Scientist: A strand tyrosine, with a binder helix lying against it, marks this site on the sulfur carrier protein ThiS from Natrialbaceae.

The target sequence is: MEITVYGPLRAATGSKTVGLEFAGDTVADAIDAFADAYPRAEQYLYDDRGAIRASVRVTVDGERAELEAPISDDASLALMPAVQGGSREGERTGERACERSARSRV

The starting 77-residue minibinder is: DIYERISRRLQEIGDKQEVKDFVNQVLRENGGDYSREEVFDIFDDYLKMYIIIYELDGDKEKFEKYKRFREVLRKLQ

Folding the sequences together gives this model.
Amino acid sequence: MEITVYGPLRAATGSKTVGLEFAGDTVADAIDAFADAYPRAEQYLYDDRGAIRASVRVTVDGERAELEAPISDDASLALMPAVQGGSREGERTGERACERSARSRV
Amino acid sequence: DIYERISRRLQEIGDKQEVKDFVNQVLRENGGDYSREEVFDIFDDYLKMYIIIYELDGDKEKFEKYKRFREVLRKLQ
């Protein structure tokens, strides 16, 4: 199965397109297999409860697909982790993001 | 990391001038770690993703917003 990744997932994979061997039946199963292979992708795919984020958009062969949709092992999957509603978290403070990790010079 | 920073900031930016300023800032701050081509590739990838997502969602305002931002990116390169 070929998986095309967008945005932050590309950092997790190191490549725009990856091949994945998987034995599941659904889009959700493919996402779970992908996250197992690329653990850094988990934060963009799953919410705090461990469920796949409702904001994750998926296409199969260029068409919108639901997470429960059946998928074949020869399909082309695209994963688009959208963080559309960031306003609900109100992440205005940069203090944590400004931890000055680069300050450590050692 | 650069990916998370770009993703987060692009959702906050409201106009084209802010896009230009942010791209230039990232280039300045990450020039030792990323080439200019790599930085532009990362930005373009995020913008393409948002365009697709908002097109699928039917959110015409955001669809047009990120299409406009992508045009700004192309002109900067």

Colleague: That is target Y6, touched by D45, M49 and I52 on the binder's third helix. Every structure and effect on binding here is computed, not measured. Each candidate is compared with the reference, the best design so far.

Scientist: Take Y3E+E4F+Q11V+E12D in helix 1. Binder Y3 rests on target A11, E4 grazes target Y44, Q11 hydrogen-bonds to the backbone of target V83, and E12 has no steady partner.

Colleague: Predicted binding is essentially unchanged, so the start remains the reference. V11 gives up the hydrogen bond but lies against target V83 and G85, suggesting that bond is replaceable.

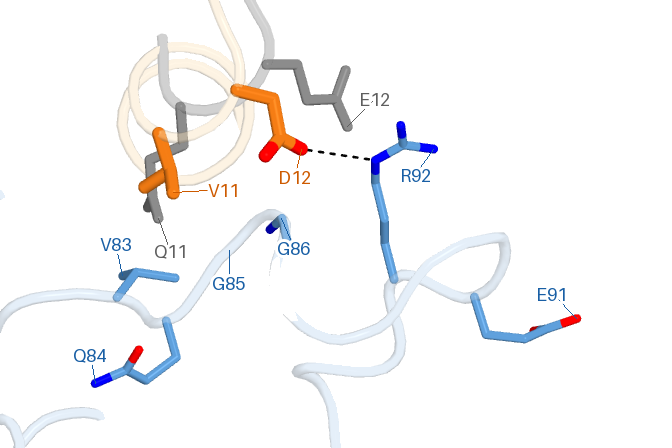
Q11V+E12D near target V83, Q84, G85 and G86, with old side chains gray, new ones orange and target residues blue. Throughout, dashed lines are the polar contacts of just the one model drawn; the text follows the consensus of the predictions, so the two can differ.

Scientist: And Q11L+D45E? Besides Q11, this alters D45, which touches target Y6, hydrogen-bonds to the G7 backbone and forms salt bridges with R10 and K16.

Colleague: It ranks worse. The binder cannot be placed reliably, so contacts cannot tell us which swap is responsible.

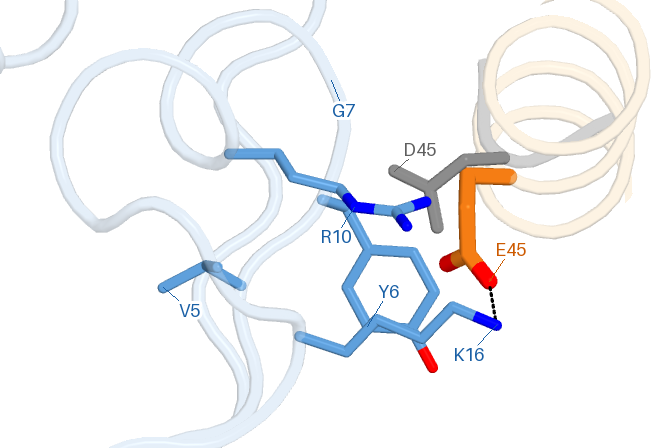
D45E with target Y6, G7, R10 and K16.

Scientist: What about F22Y+Y46F? F22 in helix 2 has no stable contact, while Y46 in helix 3 covers target G7 and P8.

Colleague: It ranks about the same. The pose shifts and D45 gains packing against target R10, but F46 covers the same pair, so the ring probably suffices.

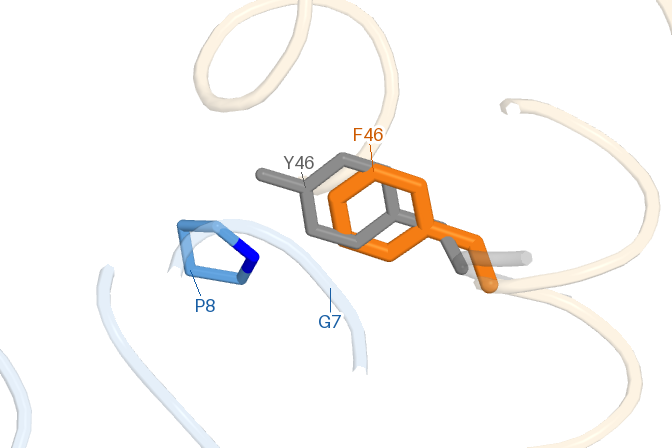
Y46F beside target G7 and P8.

Scientist: E12K+Y54M changes residues in helices 1 and 3 that lack steady target partners. What happens?

Colleague: Predicted binding holds level. Neither replacement engages the target, which may be why, although D45 again settles against target R10.

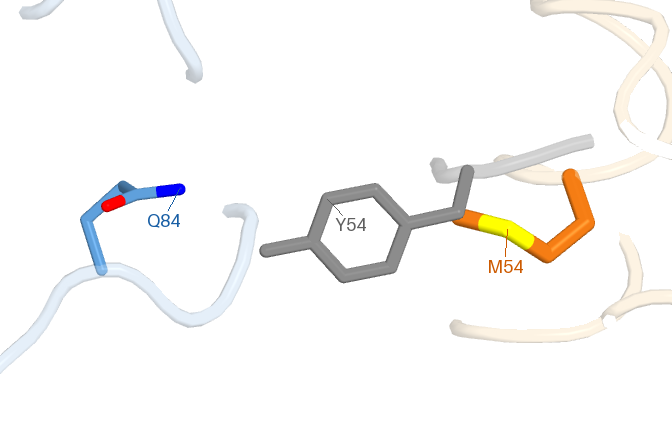
Y54M with target Q84.

Scientist: How about R5E+K62R, in helices 1 and 4, also outside the interface?

Colleague: The ranking hardly moves. Both positions stay unengaged, and binder Q11 stops packing against target V83 at no apparent cost.

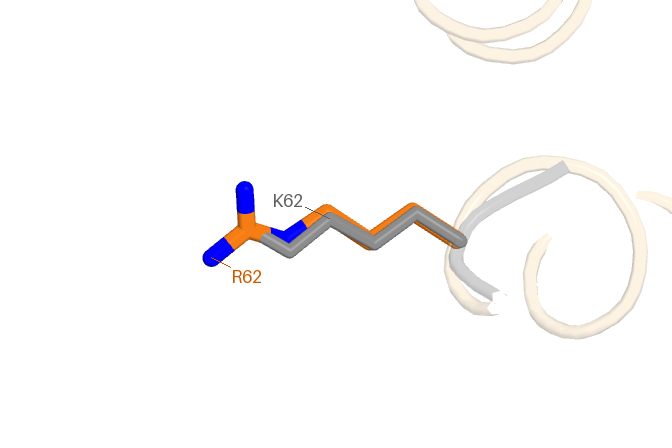
K62R, with the old binder overlaid on the new pose.

Scientist: L47 sits in helix 3 without a lasting target contact. What does L47F do?

Colleague: It is predicted to strengthen binding and becomes the reference. F47 makes no steady contact either. D45 gains packing against target R10, but that also occurs in neutral candidates, so the contacts leave the gain unexplained.

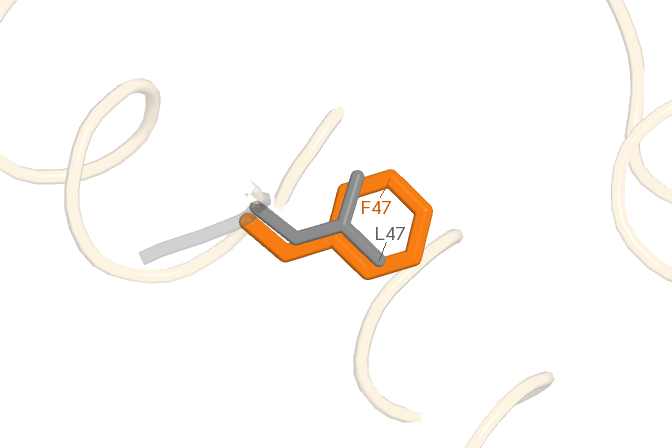
L47F, with no target residue close enough to draw.

Scientist: Its neighbor K48 also lacks a steady partner. What does reversing the charge with K48E do?

Colleague: Predicted binding is about the same, so K48 stays. E48 leans on target Y6, apparently too little to matter alone.

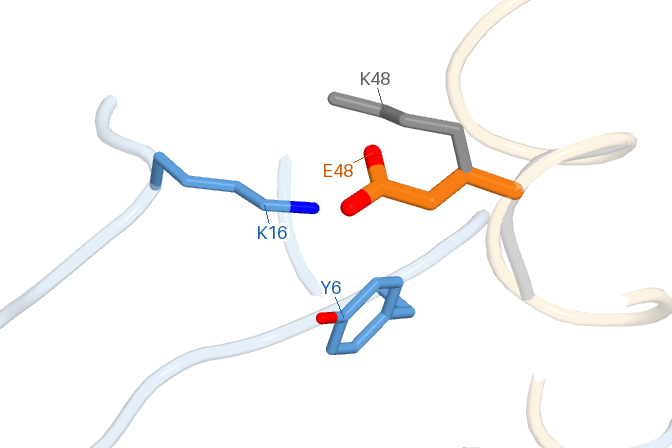
K48E near target Y6 and K16, with the old binder overlaid on the new pose.

Scientist: D45Q removes the charge that pairs with target R10 and K16. How does it fare?

Colleague: It ranks level with the reference and is not kept. Q45 hydrogen-bonds to target R10 and the V5 backbone, while binder D41 gains a salt bridge to target K16. These bonds plausibly offset the lost ion pairs.

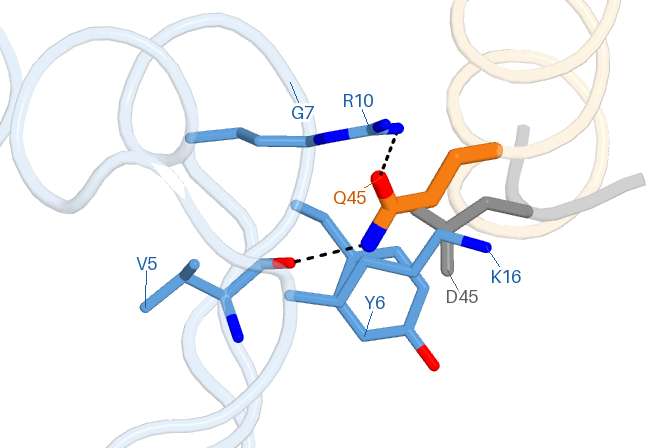
D45Q among target V5, Y6, G7, R10 and K16.

Scientist: Consider D1G+E71K. The terminal D1 forms a salt bridge with target R40, and E71 in helix 4 has no regular contact.

Colleague: This pair outperforms the reference in silico and is carried forward with L47F. Neither new residue holds the target, and the bridge is gone, so contacts offer no explanation. Both swaps make the binder less negative, but neither can be credited alone.

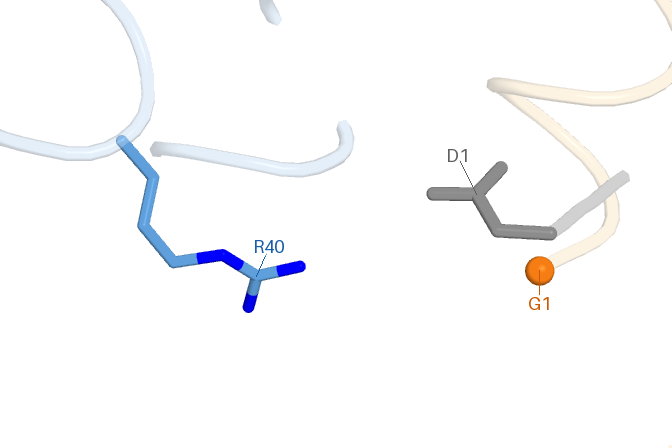
D1G with target R40.

Scientist: What about Y46F by itself, where the tyrosine lies over target G7 and P8?

Colleague: Predicted binding is unchanged, and Y46 stays. Phenylalanine keeps both contacts, again suggesting that this glycine and proline surface suits a flat ring with or without a hydroxyl.

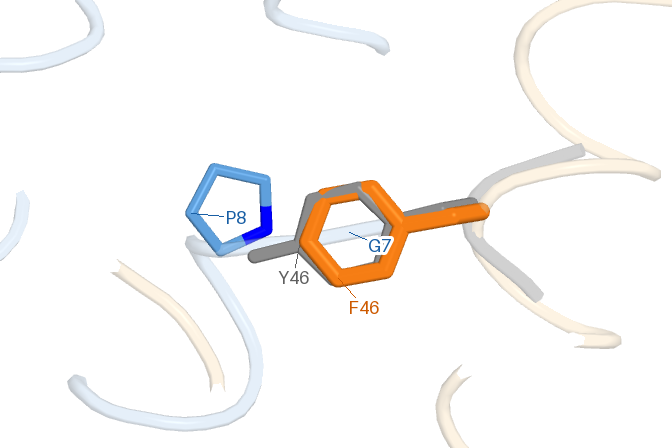
Y46F against target G7 and P8.

Scientist: And M49F+D57W? M49 nestles among target Y6, G7, M80 and P81, while D57, further along helix 3, pairs with target R57.

Colleague: It ranks far worse, with no dependable pose. A rigid ring may not fit where flexible methionine does, and tryptophan cannot form the salt bridge. Either could be responsible.

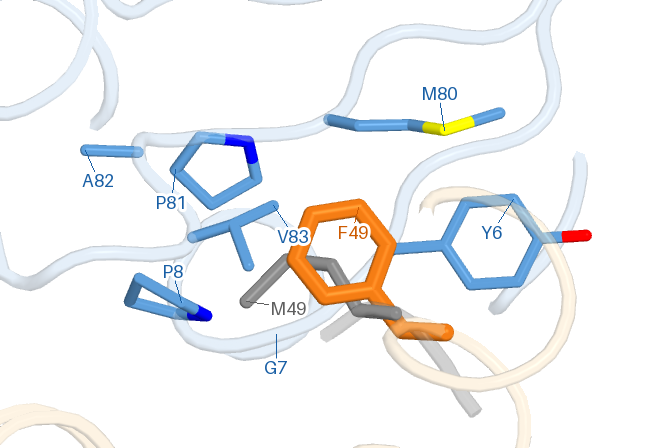
M49F amid target Y6, G7, M80 and P81.

Scientist: In the current reference, Q11 only brushes target A82 through G85. Does Q11I matter?

Colleague: It ranks much the same. I11 skims target V83, and binder L56 picks up target T59. Position 11 seems peripheral.

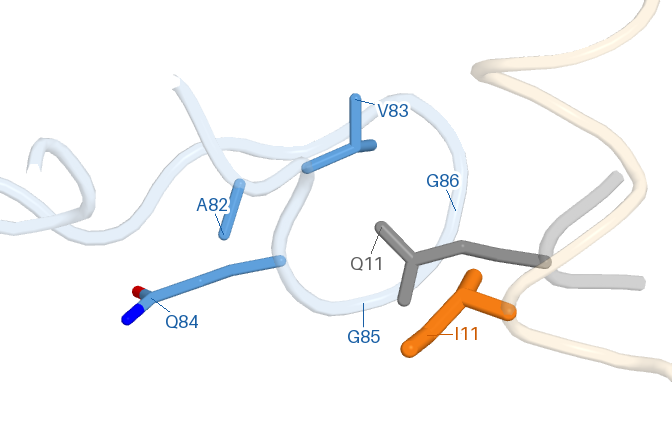
Q11I beside target A82 through G86.

Scientist: Then D45V+Y46V+M49I+Y50A? D45, Y46 and M49 together cover target Y6, G7, P8, R10, K16, M80 and P81, while Y50 grazes target A82 and V83.

Colleague: Predicted binding is greatly reduced, and the binder's placement is uncertain. Polar groups and rings disappear together, and beta-branched residues may strain helix 3, but these effects cannot be separated.

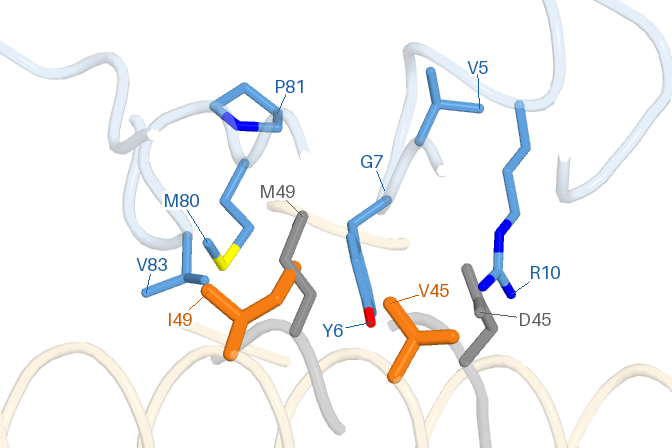
M49I+D45V with target Y6, G7, R10, M80 and P81.

Scientist: What of Y3M+I42V? Y3 now lies across target G7, P8, R10 and A11, and I42 in helix 3 just reaches target R10.

Colleague: It underperforms by a wide margin in silico. M3 retains only target P8 and A11, and V42 loses its slight contact. New packing elsewhere, on target Y44 and R64, evidently does not compensate. Lost coverage is a possible cause, but the candidate containing Y3E is neutral, so losing that tyrosine need not be costly.

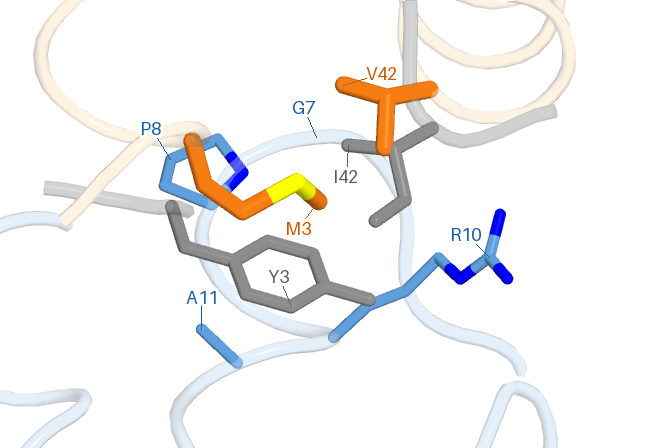
Y3M+I42V near target G7, P8, R10 and A11.

Scientist: M49I+Y54R alters the methionine lying among target Y6, M80 and P81, plus a tyrosine with no steady partner. The result?

Colleague: It is predicted to weaken binding sharply, and no trustworthy pose emerges. Each candidate replacing M49 fares this way, which suggests a need for its unbranched chain, though none changes it alone.

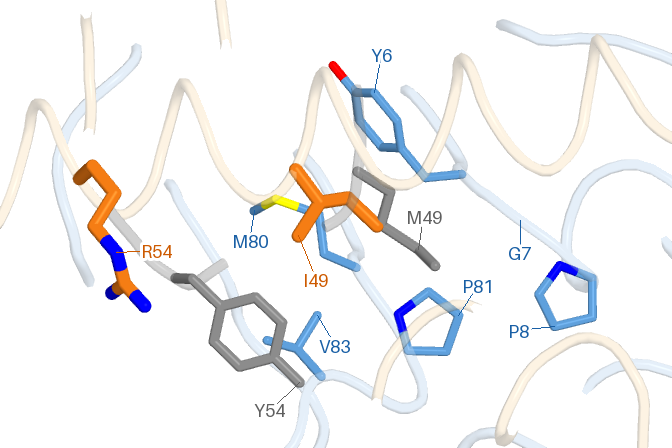
M49I+Y54R with target Y6, G7, M80 and P81.

Scientist: How does S7D+I52L do? S7 in helix 1 lightly touches target P8, and I52 sits against target Y6 and M80.

Colleague: It ranks lower. D7 hydrogen-bonds to the backbone of target V83, but L52 keeps only target M80. Binder D45, Y46 and M49 also lose packing against target R10, P8 and P81, respectively. Helix 3 probably sits less snugly.

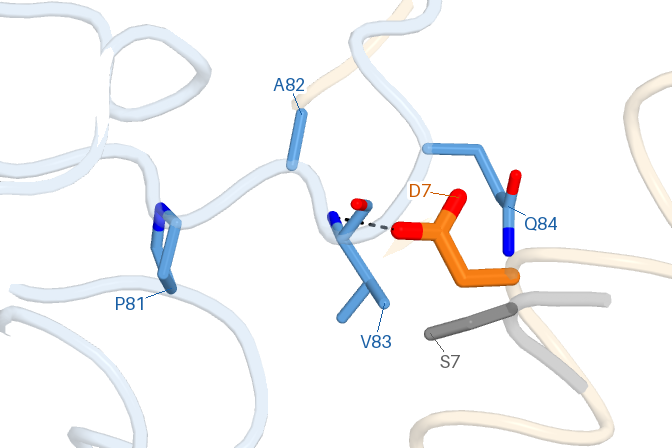
S7D near target P81 through Q84, with the old binder overlaid on the new pose.

Scientist: Y50 makes only glancing contact with target A82 and V83. What about Y50E?

Colleague: Predicted binding is reduced. E50 still grazes target V83, which binder L10 now touches, and the salt bridge to target K16 passes from binder D45 to D41. A carboxylate may suit these nonpolar neighbors less than a ring does.

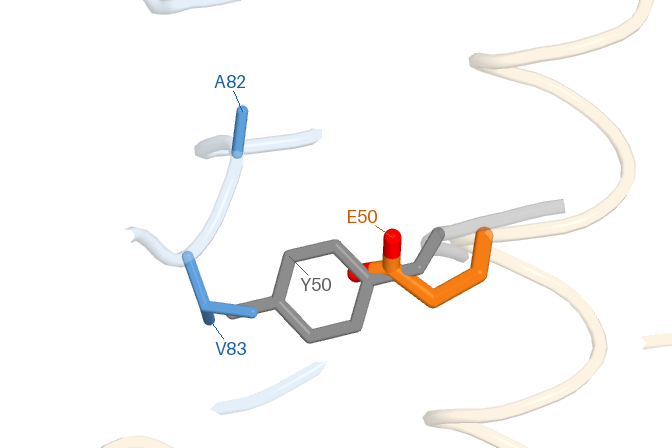
Y50E beside target A82 and V83.

Scientist: And I13V+D15E+D45N+K48E? I13 in helix 1, D15 in a loop and K48 lack steady contacts, while D45 engages target Y6, G7, R10 and K16.

Colleague: It ranks higher and becomes the reference. In a shifted pose, N45 hydrogen-bonds to the backbone of target V5 and G7. E48 packs against and hydrogen-bonds to target Y6, and forms a salt bridge with target K16. Binder E29 reaches target P8, while binder Y3, D41 and I53 lose their links to target A11, R10 and A82, respectively. An amide both donates and accepts hydrogen bonds, so N45 may satisfy the backbone while E48 supplies the charge. That cooperation is an inference, since K48E alone is neutral and the other swaps are not isolated.

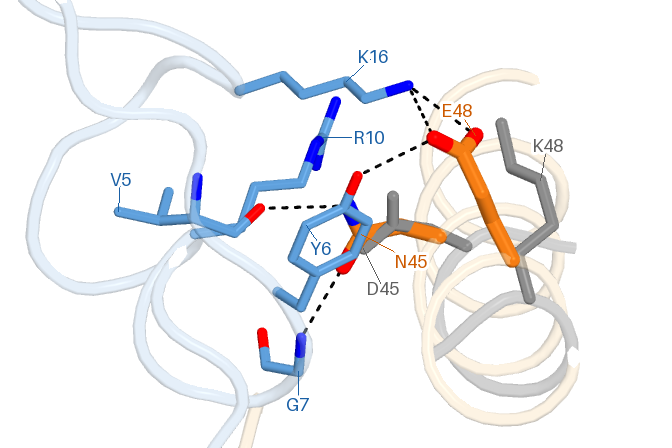
D45N+K48E among target V5, Y6, G7, R10 and K16.

Scientist: Which design is best overall?

Colleague: That one, carrying D1G+I13V+D15E+D45N+L47F+K48E+E71K. It ranks far better than the start, and its interface is confidently predicted.

Its sequence is: GIYERISRRLQEVGEKQEVKDFVNQVLRENGGDYSREEVFDIFDNYFEMYIIIYELDGDKEKFEKYKRFRKVLRKLQ

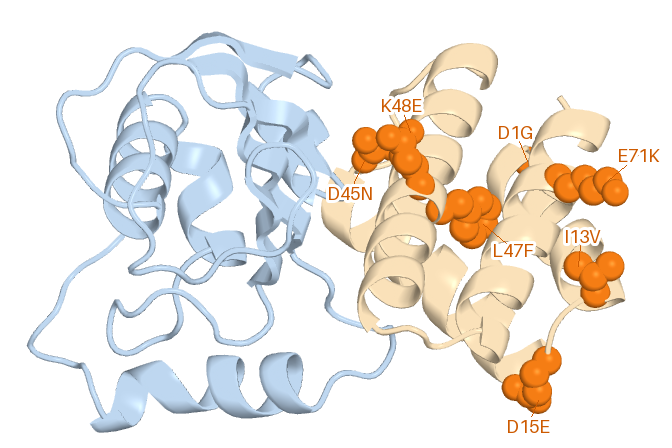
The final complex, with the target pale blue, the binder pale orange and side chains that differ from the start as orange spheres.

Scientist: So what does this target want from a binder?

Colleague: The predictions favor a helix with a nonpolar center: binder M49, I52 and I53 over the patch formed by target Y6, M80 and P81, and an aromatic ring at 46 over target G7 and P8. Around that center they favor a hydrogen-bonding residue at 45, asparagine in the best design, alongside an acid at 48 for target Y6 and K16. An acid at 57 pairs with target R57.

They disfavor an acid at 50, and combinations that put a ring or branched chain at 49, replace I52 with leucine, or trim Y3 and I42 together. Positions without steady contacts also deserve attention, as the predicted gain from F47 shows.